# Designing a minibinder for an Acidianus Mrr domain protein

The target is a type IV restriction endonuclease Mrr domain-containing protein from Acidianus.

Target sequence: MKINDLTRIIEDLGFHIERIENIERGIRIFIKENFYIDIIEENNEWILYYVRKVECKNLHLIREKIKKRNQEILNRGYITGIYFLSNSCNIVVVKKLKNGKDEKLWDEYFNMIKIADLVT

Starting binder: QNADENGSSEDVLLVLKTLKELMFEVSDEEIDELEKKFIGMTIREQVEYLKKNYPKTVEKVLSQ

All structures and binding effects here come from computed models of the complex, not from measurements.

## Helices 3 and 4, with positions in helices 1 and 2

What does I43→V do in the binder's helix 4?

Predicted binding is essentially unchanged, so the starting design remains the reference, the design each step builds on and is compared with. Both side chains rest against target Y83, suggesting that isoleucine's extra carbon adds little.

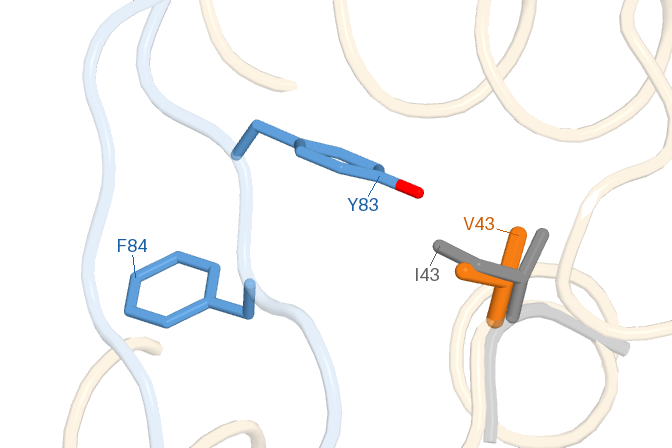
I43→V beside target Y83 and F84, with the old side chain gray, the new one orange and target residues blue. Each close-up shows one of several predicted models, with close polar atoms joined by dashes; the discussion ignores those that don't recur across predictions.

How does I39→E + G40→Y fare in helix 3?

The pair is predicted to weaken binding. In the reference, I39 touches target C56, F84 and C89, and G40 forms a backbone hydrogen bond with target S86. The mutant cannot be placed reliably. A charge on a nonpolar patch or bulk replacing glycine could be responsible.

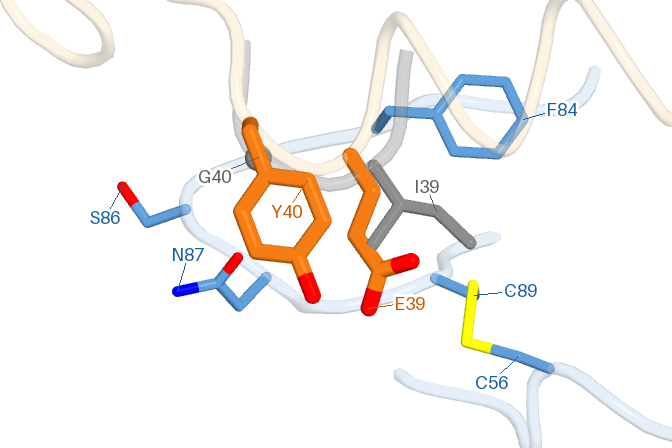
I39→E + G40→Y near target C56, F84, S86 and C89.

What follows from Q46→W in helix 4?

Predicted binding becomes much weaker. Glutamine hydrogen-bonds to the backbone of target F84, whereas the mutant has no dependable bound arrangement. A bulky indole probably cannot reproduce the amide's bonding geometry.

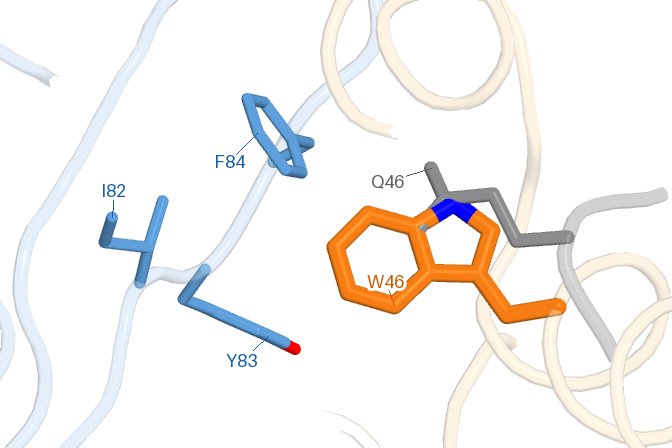
Q46→W near target I82, Y83 and F84.

What about N6→F + F24→Y, in helices 1 and 2?

This step is predicted to weaken binding. Beforehand, N6 lies against target L85, and F24 against target K67 and N70. The mutant's placement is too uncertain to reveal new contacts, and neither mutation can be blamed alone.

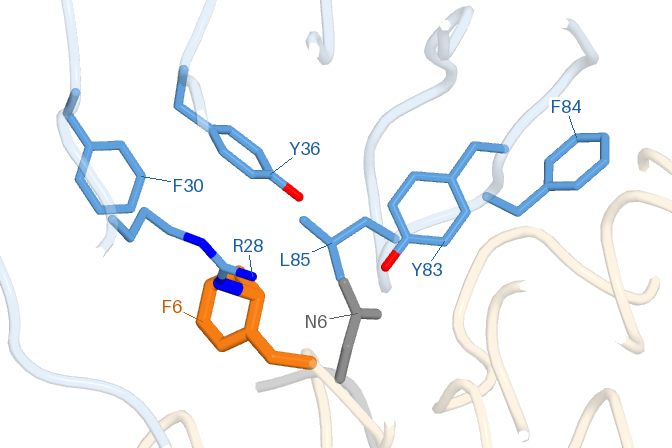
N6→F near target R28, Y83 and L85.

Does I39→L in helix 3 make a difference?

It is predicted to strengthen binding and enters the reference. Leucine keeps the contacts with target C56, F84 and C89 and adds packing and a backbone hydrogen bond with target N87, while binder G40 loses its bond to target S86. Branching farther from the backbone may let this segment settle better against the target's loop.

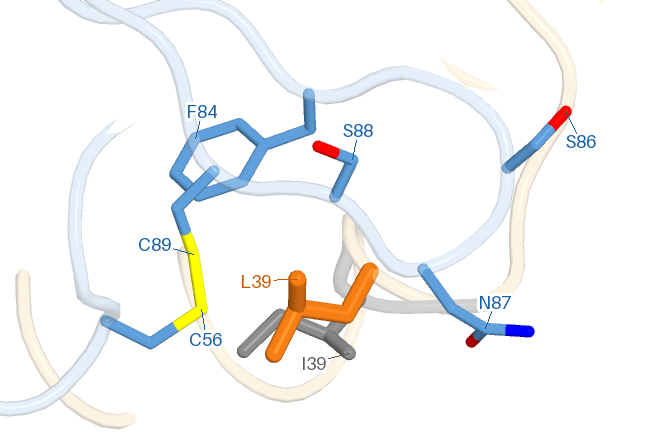
I39→L among target C56, F84, S86, N87 and C89.

How does D4→H + L39→M, in helices 1 and 3, compare?

Binding is predicted to weaken. Neither residue at position 4 touches the target consistently. Methionine keeps the backbone bond to target N87 but trades target F84 for S88. Losing that aromatic neighbor may outweigh new contacts by binder E5, S9 and V12, although an effect of H4 cannot be excluded.

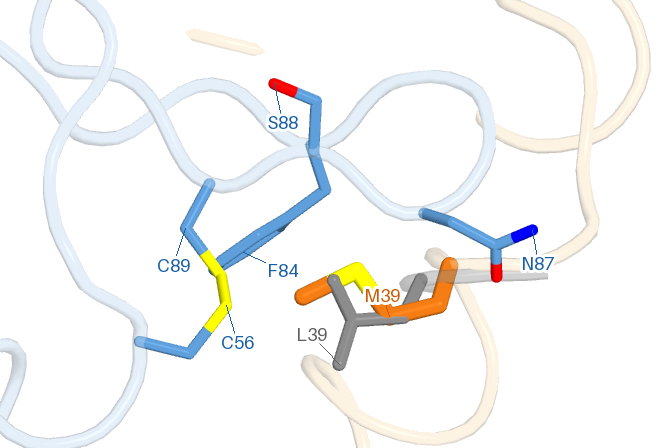
L39→M near target C56, F84, N87 and S88.

## Helix 2 and the target's strands and adjoining loop

What is the effect of L16→I in helix 2?

The mutation is predicted to strengthen binding and is carried forward alongside L39. Isoleucine retains target Y83 and V92 and also reaches Y49, so its shape may suit this hydrophobic strand surface better. Elsewhere, binder D28 gains a salt bridge with target R63.

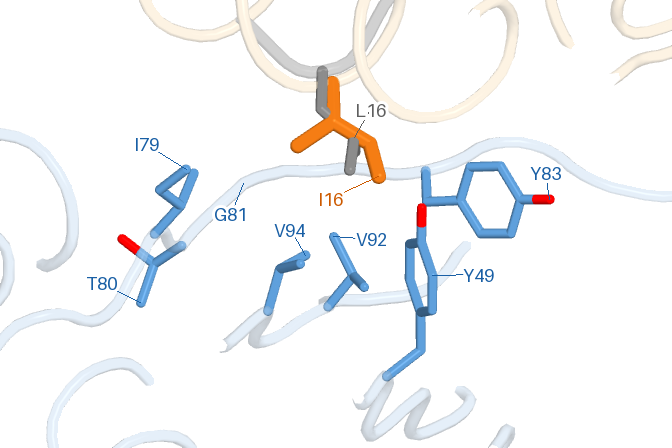
L16→I against target Y49, Y83 and V92.

What happens with V12→F + L39→Q, in helices 2 and 3?

Together they are predicted to weaken binding greatly. F12 adds target Y49 to its Y83 contact, but binder I16 loses Y83. Q39 only grazes the patch leucine occupied and lacks the backbone bond to target N87. Polarity at 39, crowding at 12, or both could explain the drop.

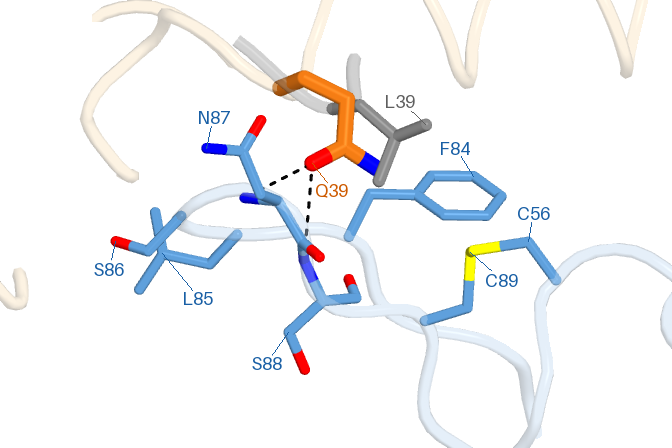
L39→Q near target C56, F84, N87 and C89.

How does L19→H + Q46→Y, in helices 2 and 4, turn out?

A large weakening of binding is predicted. L19's packing and Q46's hydrogen bond both involve target F84, and neither replacement holds a steady contact. Binder I16, D28 and E35 also lose interactions, suggesting that releasing F84 unsettles the wider interface.

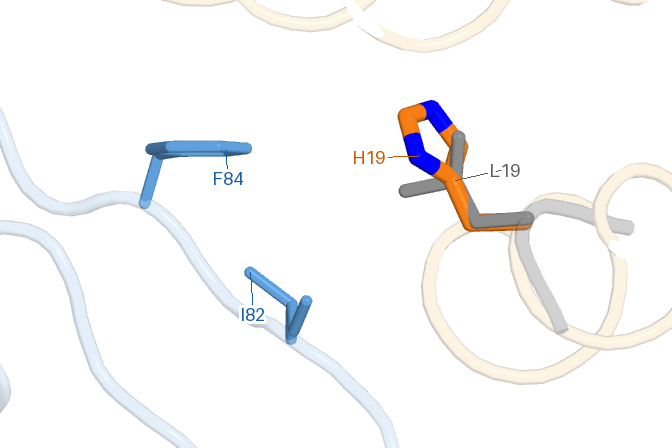
L19→H beside target I82 and F84.

What does Q46→W do in the current reference?

Again it is predicted to weaken binding sharply. Tryptophan gives up the bond to the target F84 backbone without finding a lasting partner, and binder L39 loses target C56. This lone mutation supports the inference that glutamine's hydrogen bond matters.

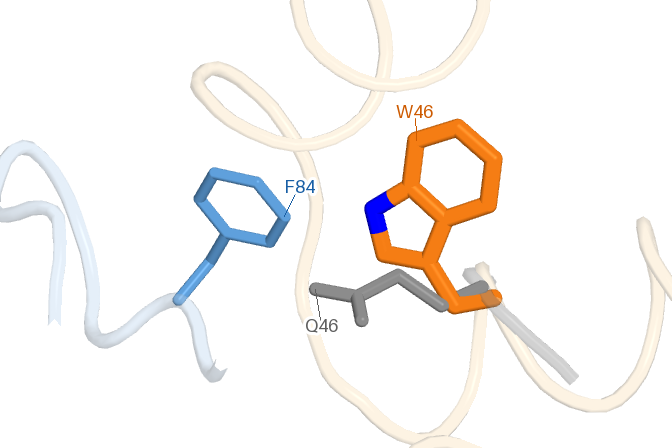
Q46→W beside target F84.

How does the binder respond to S9→P at the start of helix 2?

Predicted binding holds level, and the reference keeps serine. Proline extends the contact with target I40 to E24 and R25. However, binder L13 loses target V94, and binder E10 approaches the similarly charged target E24, so gains and losses may cancel.

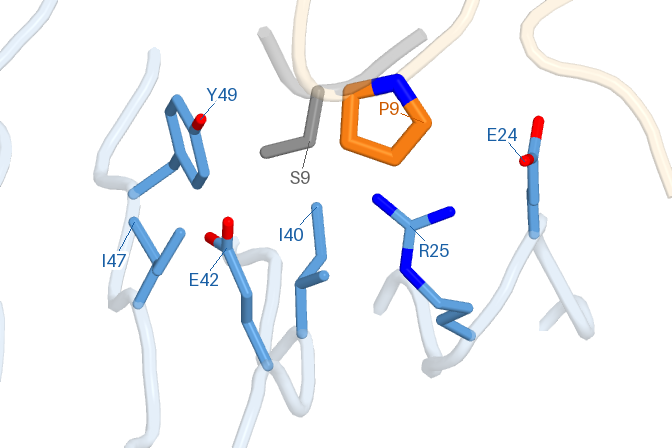
S9→P near target E24, R25 and I40.

What comes of I16→W + M23→D, both in helix 2?

The combination is predicted to weaken binding severely. In the reference, I16 meets target Y49, Y83 and V92, while M23 lies against target R63, I66, K67 and I82. No trustworthy placement emerges for the mutant. Tryptophan may be too large, and aspartate may bury a charge where methionine supplied nonpolar packing.

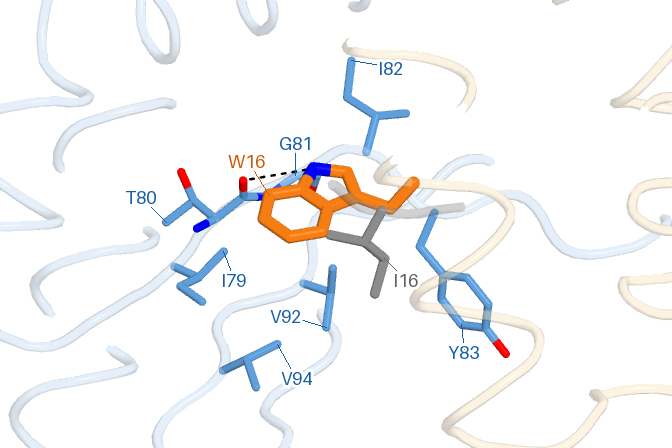
I16→W among target I79, Y83, V92 and V94.

Does L39→Y in helix 3 change anything?

Predicted binding is about the same, so leucine stays. Tyrosine keeps target C56, N87 and C89, exchanges F84 for S88, and hydrogen-bonds to the N87 backbone. The site apparently accepts a ring, and losing F84 here is not always costly.

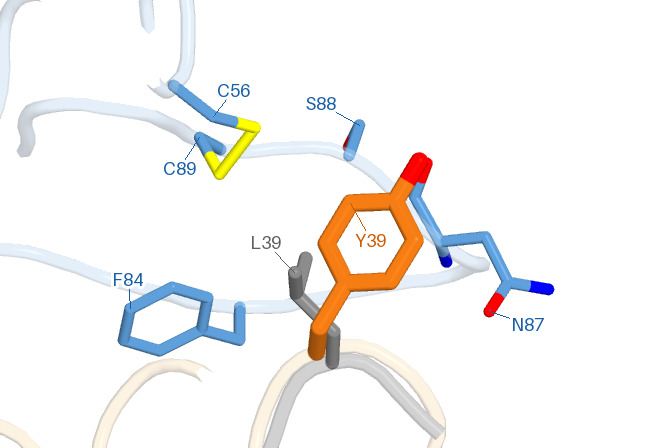
L39→Y near target C56, F84, N87 and S88.

## The target's helical face

What results from K20→L + I31→M, in helices 2 and 3?

The pair is predicted to strengthen binding, and both mutations join the reference. L20 still touches target N70 but gives up lysine's hydrogen bond to it and the contact with target I66. M31, like isoleucine, lies against target R63, which gains a hydrogen bond from the binder's D28 backbone. That bond may help, but the contacts do not clearly explain the gain or single out either mutation.

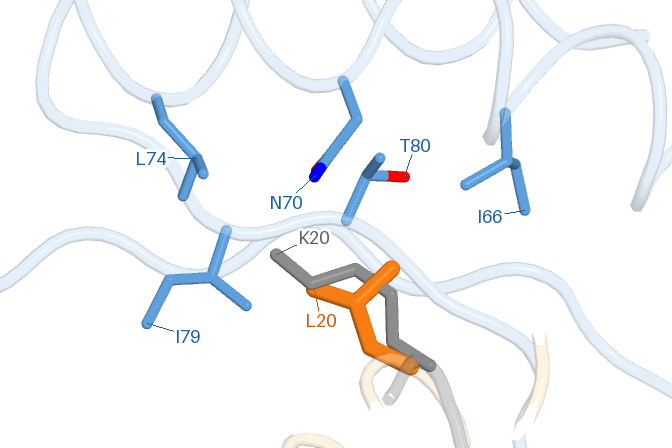
K20→L near target I66 and N70.

## Helices 1 and 2 and the loop between them

Where does N2→E + I16→M, in helices 1 and 2, lead?

It is predicted to weaken binding. Position 2 only brushes the target either way. Methionine keeps target V92 but shifts from Y49 and Y83 to I79, T80 and V94, while binder L39 loses target S88. Leaving the tyrosines is a plausible cause, though this step does not isolate it.

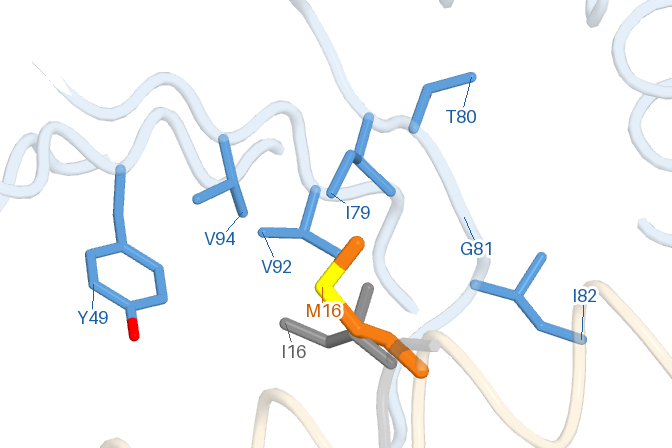
I16→M among target Y49, I79, T80, V92 and V94.

What does the charge reversal E10→R do in helix 2?

It leaves predicted binding much as it was and is not kept. The like-charge pairing with target E42 disappears, but arginine finds no stable contact. The repulsion probably costs little.

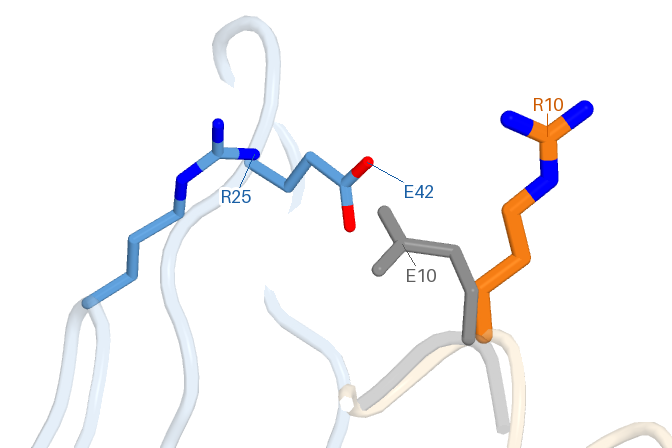
E10→R near target R25 and E42.

How does S8→K fare in the loop before helix 2?

No appreciable change in binding is predicted, and the reference stands. Lysine, like serine, only skims target E24. A new hydrogen bond between binder D28 and target H60 brings no evident benefit.

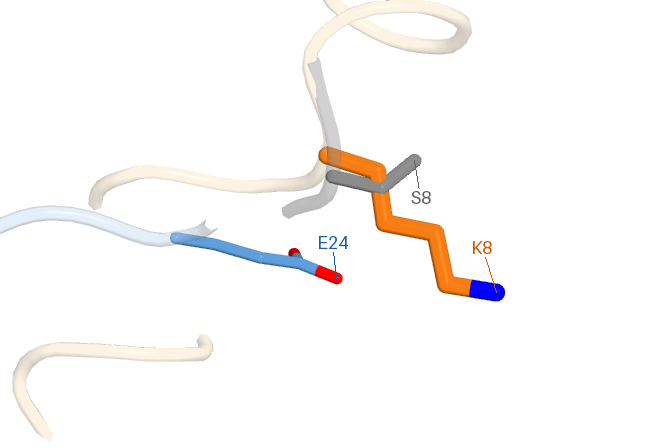
S8→K beside target E24.

## The whole interface

The best design carries L16→I + K20→L + I31→M + I39→L. It is predicted to bind far more strongly than the starting design, with a confidently modelled interface.

Final binder: QNADENGSSEDVLLVIKTLLELMFEVSDEEMDELEKKFLGMTIREQVEYLKKNYPKTVEKVLSQ

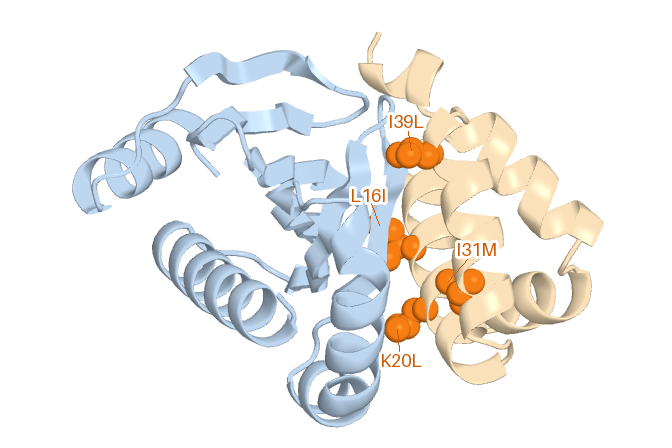
The final complex, with the target pale blue, the binder pale orange and side chains that differ from the start as orange spheres.

The predictions favor hydrophobic side chains of well-matched shape along the target's strands. Isoleucine does best at binder position 16, against target Y49, Y83 and V92, with binder V12 and L13 alongside. Position 39 favors leucine, or comparably tyrosine, against target C56, N87 and C89. Binder L19 and F38 cover target F84, whose backbone appears to need the amide of binder Q46.

On the target's helix, the favored design places binder M23 and F24 against target K67 and keeps L20 and M31 as a pair. The binder's acidic D28, D32 and E35 form salt bridges with target R63, although none is tested by mutation.

The predictions argue most directly against a large aromatic at binder position 46. Paired mutations also caution against glutamate, glutamine or methionine at 39, tryptophan or methionine at 16, histidine at 19 and aspartate at 23. The changes tried at 8, 9, 10 and 43 offer no predicted advantage.